Student: The target is a cadherin domain of human Protocadherin Fat 4: PTDMLDLTVEENIGDGSKIMQLTAMDADEGANALVTYTIISGADDSFRIDPESGDLIATRRLDRERRSKYSLLVRADDGLQSSDMRINITVSDVNDHTPKF

The starting binder is a nanobody, numbered sequentially along its chain: DVQLVESGGGLVQPGGSLRLSCAASGRTISDDAMGWFRQAPGKEREFVVAIFRRGTTVDAVSLEGRFTISRDNAKNTVYLQINSLRPEDTAVYYCASDDSDSGSVSTDYDDYDYWGQGTLVTVSS

Predicted starting complex, target first:
Amino acid sequence: PTDMLDLTVEENIGDGSKIMQLTAMDADEGANALVTYTIISGADDSFRIDPESGDLIATRRLDRERRSKYSLLVRADDGLQSSDMRINITVSDVNDHTPKF
Amino acid sequence: DVQLVESGGGLVQPGGSLRLSCAASGRTISDDAMGWFRQAPGKEREFVVAIFRRGTTVDAVSLEGRFTISRDNAKNTVYLQINSLRPEDTAVYYCASDDSDSGSVSTDYDDYDYWGQGTLVTVSS
Repeated sequence: PTDMLDLTVEENIGDGSKIMQLTAMDADEGANALVTYTIISGADDSFRIDPESGDLIATRRLDRERRSKYSLLVRADDGLQSSDMRINITVSDVNDHTPKF
Repeated sequence: DVQLVESGGGLVQPGGSLRLSCAASGRTISDDAMGWFRQAPGKEREFVVAIFRRGTTVDAVSLEGRFTISRDNAKNTVYLQINSLRPEDTAVYYCASDDSDSGSVSTDYDDYDYWGQGTLVTVSS
């Protein structure tokens, strides 16, 4: 089973904005092992992930009318094993404090 | 019956640290995704950090990496380490879990089935 993150980002988040940070656990006890992060699919030229830090970053201004949902497949690879995570992104109205029903 | 109980809150000075605990009963959390949320006075409950069953963690960027989640499966307990505390971190902190076998985490608090009662963290000014 693939780990799944559901997250909401407000529209109009700007190019270069950090959305969230992933930190993968190295199951083989490599405490200082380098983990490399890659978006395998689903970015639609709208997201990138920093291969070293795991920061998920918007690469364009998000616009709910252009596209309101993304499903990214992200891979963390420590050189010995890899694991995948699905990140489902919903683009919402511009208000990060609005209650949802 | 699943029960989550937070503890470790209290009064702390700016720049200080606290470790919160979330002890689970009625369910083994080793296979669950677990999350921490917080609610400041007058604000809606907001996502802080989560840990997936396989140990991957995700955190809200606005918190600048000051919040770290960990899990001790032998104690059936999840922890939140809060460093470099600021007055704006004053809030009630809740842990939450979803009983789905999918291992899903959401930043939407409406997606969680089980909640603790919360533990208050007050950062003095």

Tutor: All structures and binding effects here are computed rather than measured, and may be mistaken.

Student: The first mutant has G55M in CDR2 and S102A in CDR3. G55 grazes target T23 and M25, while S102 has no lasting contact. Do these edits disrupt association with the target?

Tutor: Yes, association is predicted to suffer. Neither new side chain adds a contact. Binder S104 settles against target M4, but binder F52 loses its packing with target M4, L5 and M85. Replacing the flexible glycine may shift CDR2, though either edit could be responsible.

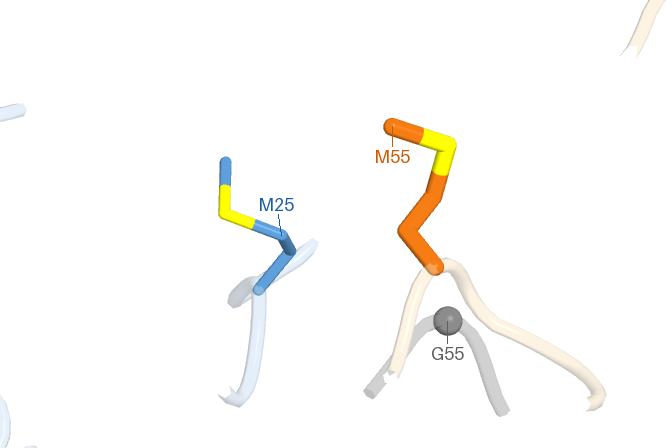
G55M is shown beside target M25, with the old side chain gray, the new one orange and the target blue. Throughout, dashed lines are the polar contacts of just the one model drawn; the description keeps to bonds found in a majority of the models.

Student: Next come R53D and T107Q. Binder R53 brushes target P1 and D3. Binder T107 pairs backbones with target D6, rests against L7 and hydrogen-bonds to the T8 backbone. Does this mutant hold on as well as before?

Tutor: No, it is expected to hold on far less well. No reliable bound arrangement emerges, so there are no new contacts to read. An aspartate might be repelled by target D3, and glutamine might be too long for the threonine's place.

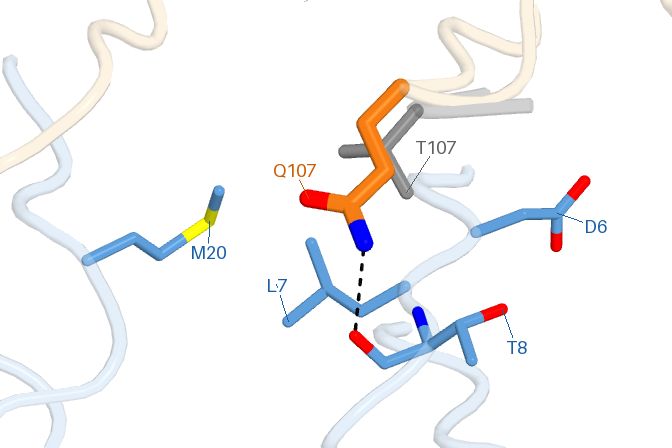
T107Q is shown with target D6, L7, T8 and M20.

Student: Binder S106, in CDR3, only skims target D6. Is the S106F mutant going to bind worse?

Tutor: Yes, worse, by prediction. The phenylalanine lies against target D6, but a nonpolar ring probably makes a poor neighbour for a carboxylate, screening it from water without offering a hydrogen bond.

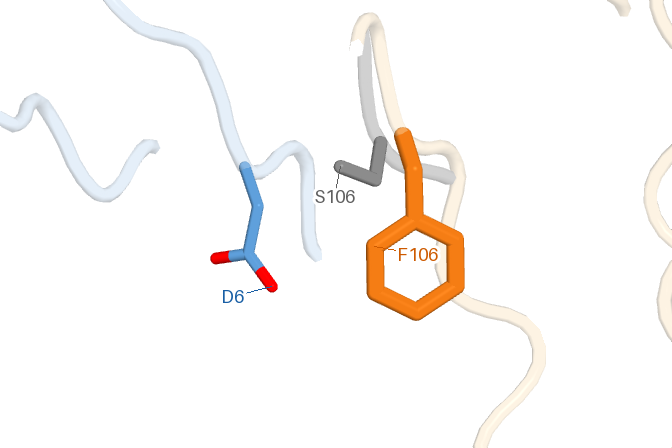
S106F is shown beside target D6.

Student: Take S106H at that same lightly touching serine. What is the binding consequence?

Tutor: None, with predicted binding about level. Histidine both lies against target D6 and hydrogen-bonds to it. Its polar ring seems to suit the acid better than phenylalanine does, but brings no advantage over serine, which stays.

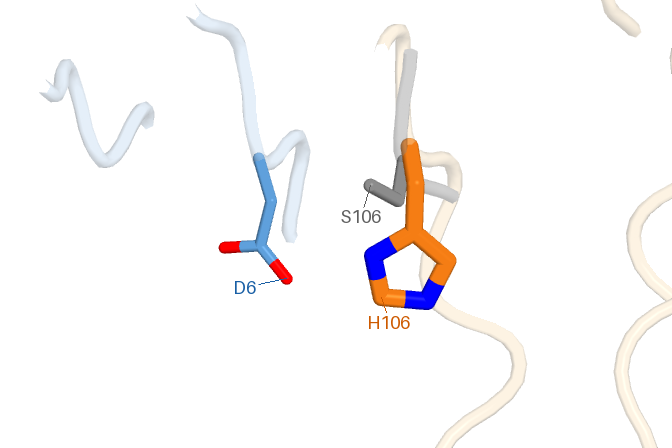
S106H is shown beside target D6.

Student: Binder T57, in CDR2, shares a backbone hydrogen bond with target T23. Could T57H boost binding?

Tutor: No, binding is expected to stay level. Histidine keeps the bond and adds some packing against target T23. The main chain probably does the important work here, and the edit is not kept.

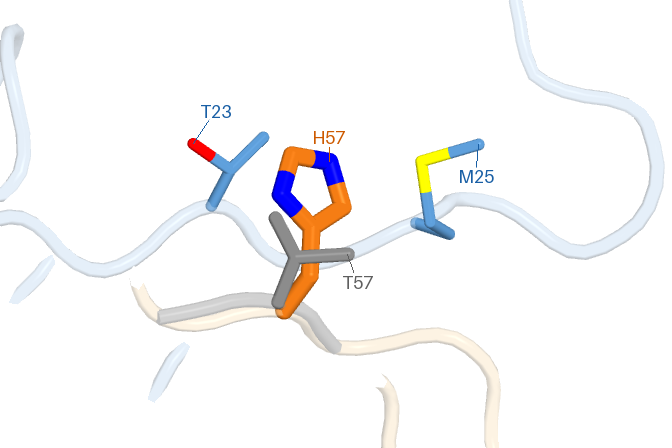
T57H is shown with target T23 and M25.

Student: Back to binder G55, at the fringe of target T23 and M25. Does G55R alone cost us anything?

Tutor: Yes, predicted binding drops, and the binder has no dependable placement. Together with the methionine mutant, this suggests that the loop needs glycine's small size or backbone freedom.

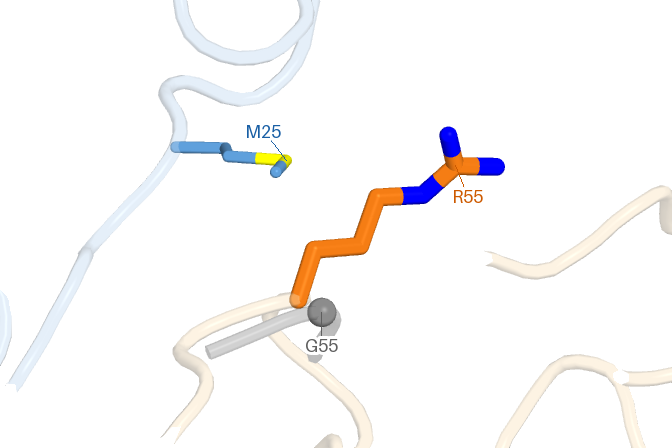
G55R is shown beside target M25.

Student: Now S106T with D110I, both in CDR3. S106 skims target D6, and D110 has no regular partner on the target. Do they disrupt association?

Tutor: Yes, modelled association weakens. The threonine still only skims target D6 and the isoleucine finds no partner, while binder T107 loses its packing against target L7. Either branched side chain might nudge the loop out of position.

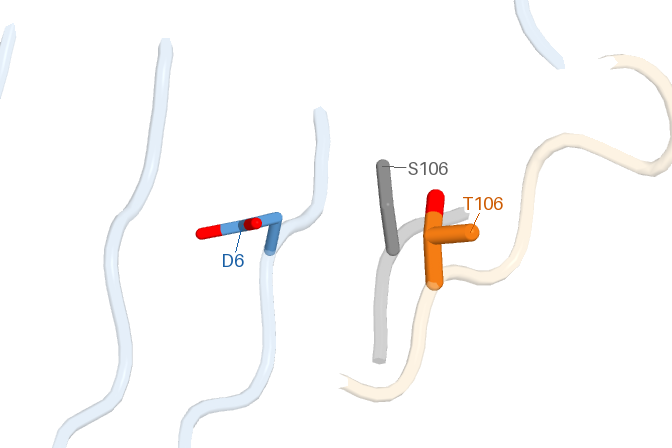
S106T is shown beside target D6.

Student: Another mutant pairs R54I with D110S. Binder R54, in CDR2, hydrogen-bonds to the backbone of target P1, while binder D110 makes no stable contact. Does it hold on as well?

Tutor: No, it is predicted to hold on less well. The bond to target P1 goes, and isoleucine merely grazes target D3 and M25. The serine stays unengaged. Losing arginine's hydrogen bond and its charge near an acid is a plausible cause, but D110S may contribute.

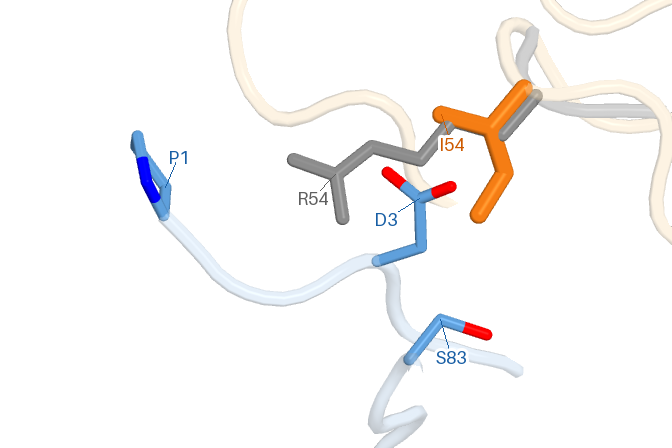
R54I is shown with target P1, D3 and S83.

Student: Binder D59, in CDR2, pairs its backbone with the target strand at Q21. Is the D59S mutant going to bind worse?

Tutor: No, the prediction is better binding, so D59S enters the working design. Serine makes the same backbone bond, and the contacts do not explain the gain. Perhaps a small neutral residue is easier to draw out of water than a charged one.

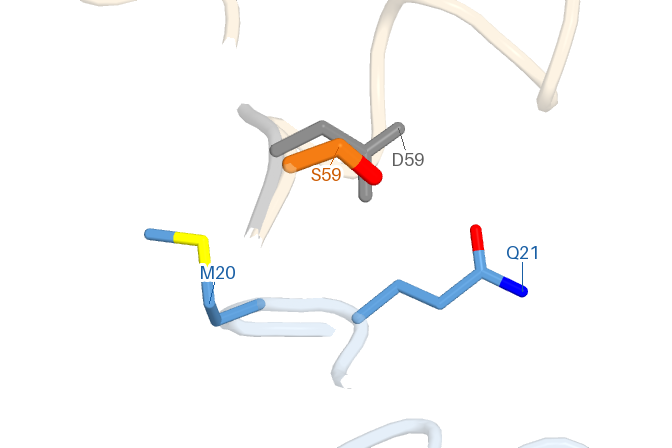
D59S is shown with target M20 and Q21.

Student: On that working design, D110R reverses the charge of a binder residue with no persistent target contact. What is the consequence?

Tutor: None, as far as predicted binding goes. Arginine finds no partner either. A contact between binder E44 and target H97 disappears at no evident cost, and the working design stays as it is.

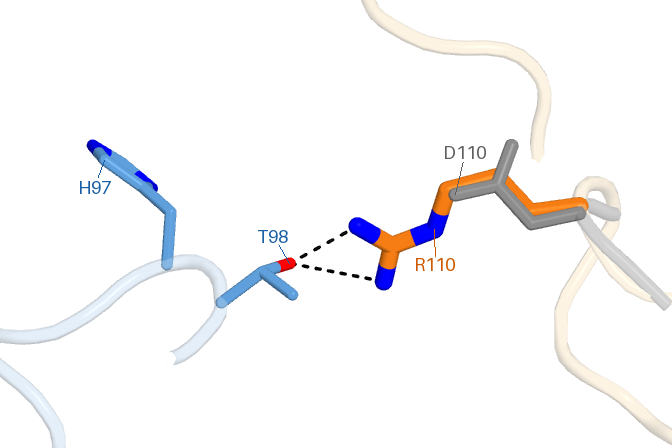
D110R is shown with target H97 and T98.

Student: Binder R54 now only brushes target D3 and M25, and binder G55 grazes target T23 and M25. Could R54Q with G55I boost binding?

Tutor: No, they are expected to reduce it. The binder docks differently, with glutamine just reaching target E10, and isoleucine pairing backbones with E10 and leaning on target I13. These contacts belong to another arrangement, so they are not simple additions. The result again fits a preference for glycine, though R54Q may share the blame.

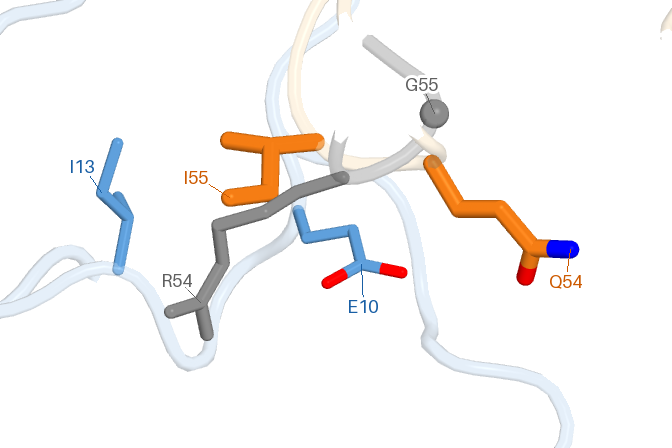
G55I and R54Q are shown with target E10 and I13, with the old binder laid onto the new pose.

Student: In the working design, binder T107 pairs backbones with target D6 and rests against L7. Does T107V cost us anything?

Tutor: Yes, computed binding falls. Valine keeps both contacts, so they do not explain it. Binder E44 leaves target H97, but that also happens harmlessly with D110R. Since valine has nearly threonine's shape, the hydroxyl may be what matters.

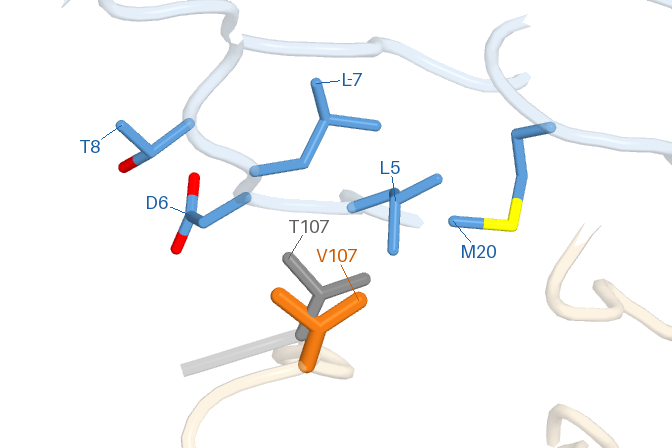
T107V is shown with target L5, D6, L7, T8 and M20.

Student: Next are F52L and S104R. F52, in CDR2, sits against target D3, M4, L5 and M85. S104, in CDR3, lightly touches target M4 and D6. Do these edits disrupt association?

Tutor: No, association is predicted to improve, and both join the working design. Leucine keeps the ring's partners except target L5. Arginine lies along target M4 and D6 and forms a salt bridge with D6. Binder R54 also closes onto target D3, while binder T56 and E44 leave target M85 and H97, respectively. The salt bridge is an attractive explanation, but neither edit appears alone, so the credit cannot be divided.

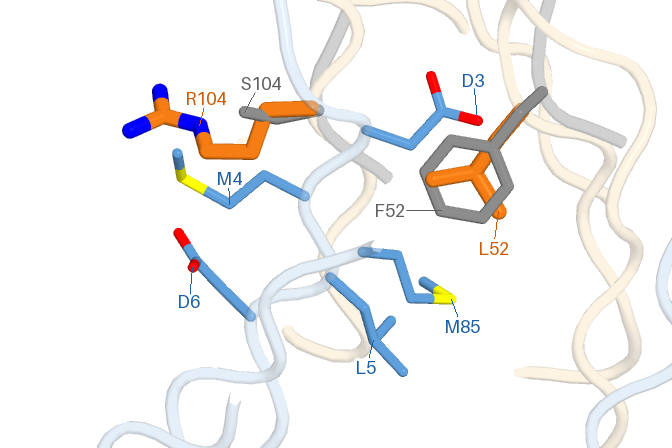
F52L and S104R are shown with target D3, M4, L5, D6 and M85.

Student: Now G103N with D110R, in CDR3. G103 just reaches target D3 and M4, and binder D110 remains unengaged. Does this mutant still hold on as well?

Tutor: Yes, and even better in the prediction, so both edits are carried forward. Asparagine hydrogen-bonds to the backbone of target T2 and pairs its own backbone with target M4, while binder L52 slips off M4. The new arginine has no stable contact. Since D110R alone is neutral in an earlier design, G103N probably supplies the gain by extending the pairing along the target strand.

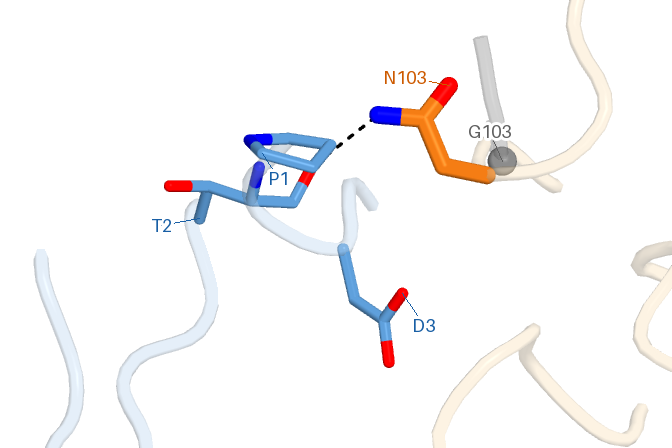
G103N is shown with target P1, T2 and D3.

Student: Consider V58A with T107V. Binder V58, in CDR2, nestles against target L5 and M20, and binder T107 still meets target D6 and L7. Is this mutant going to bind worse?

Tutor: Yes, far worse, according to the prediction. The binder shifts position, leaving alanine faintly touching target D6 and L7, and the new valine against target L5. T107V alone is less damaging in an earlier design, which suggests that trimming V58 removes useful hydrophobic support.

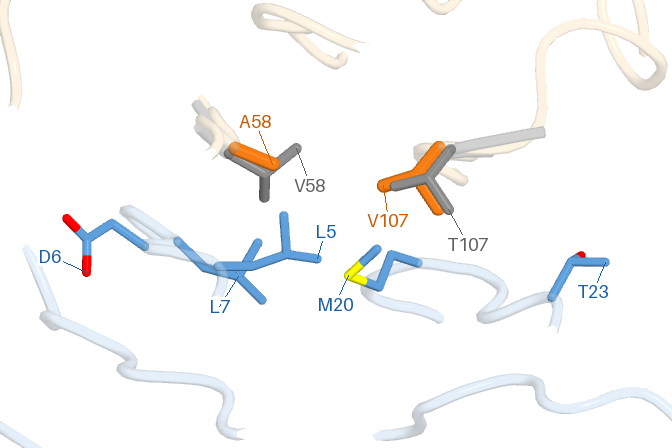
T107V and V58A are shown with target L5, D6, L7, M20 and T23, with the old binder laid onto the new pose.

Student: Then there is R104S with V105P. Binder R104 lies along target M4 and salt-bridges to D6. Binder V105 pairs backbones with target M4 and D6 and presses on L5. What is the consequence?

Tutor: Decline, and the predicted drop is large. Serine still touches target M4, but offers D6 a hydrogen bond in place of the salt bridge. Proline keeps only the backbone bond to D6. Binder N103 also loses its bonds to target T2 and M4, and binder F47 leaves target M20. Proline has no backbone NH to donate, so it probably breaks the strand pairing, and the lost charge may add to the harm.

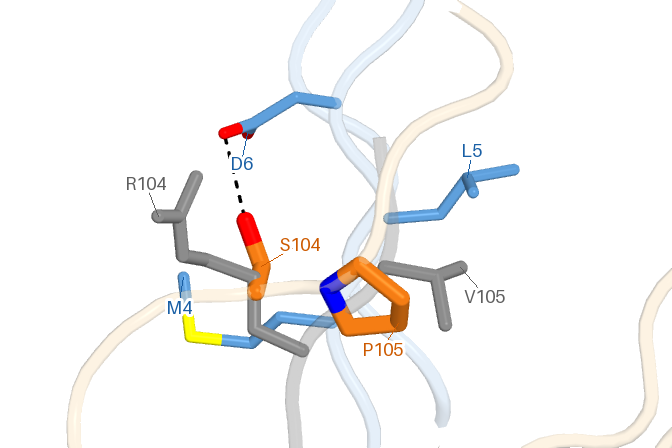
R104S and V105P are shown with target M4, L5 and D6.

Student: Binder L52 sits against target D3 and M85. Could L52R boost binding?

Tutor: No, it is expected to reduce binding sharply, and no convincing complex forms. Despite the nearby acid, this site accommodates nonpolar phenylalanine and leucine, so it probably cannot house a long charged side chain beside target M85.

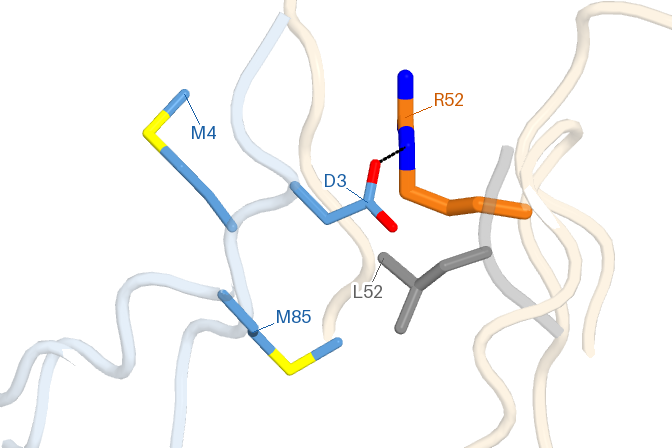
L52R is shown with target D3, M4 and M85.

Student: Which design comes out best overall?

Tutor: The working design with F52L, D59S, G103N, S104R and D110R. Its interface is confidently modelled, and it is predicted to bind far better than the start. Its sequence is: DVQLVESGGGLVQPGGSLRLSCAASGRTISDDAMGWFRQAPGKEREFVVAILRRGTTVSAVSLEGRFTISRDNAKNTVYLQINSLRPEDTAVYYCASDDSDSNRVSTDYRDYDYWGQGTLVTVSS

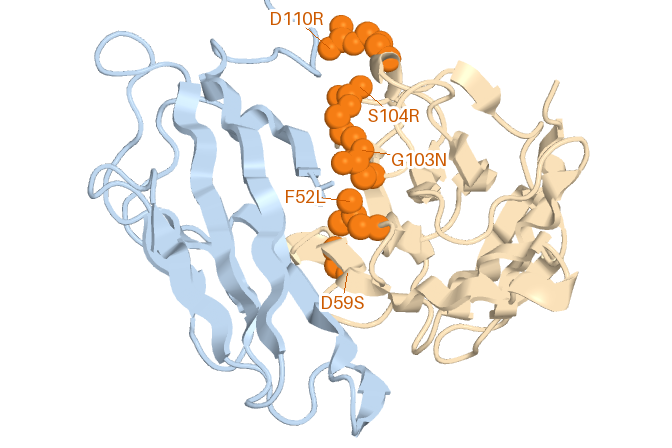
The whole final complex is shown with the target pale blue, the binder pale orange and the side chains that differ from the start as orange spheres.

Student: So what does this target want from a binder?

Tutor: The predictions favor backbone pairing along its strands. In CDR3, N103, V105 and T107 follow target M4 to D6, while in CDR2, T57 and S59 pair with target T23 and Q21. Nonpolar side chains support this pairing: binder V58 and V105 meet target L5, binder L52 meets target M85, and framework F47 and V61 join V58 on target M20.

Around that core, they favor binder asparagine at 103 to reach the target backbone, threonine at 107, and neutral serine over aspartate at 59. Arginine at 104, facing target D6, is favored together with leucine at 52. Glycine at 55 and probably arginine at 54 are worth keeping, while histidine at 57 or 106 and arginine at 110 are tolerated.

They argue against bulk at 55, arginine at 52 and phenylalanine at 106. Less certainly, because the evidence comes from paired edits, they also argue against an acid at 53, a smaller side chain at 58 and proline at 105.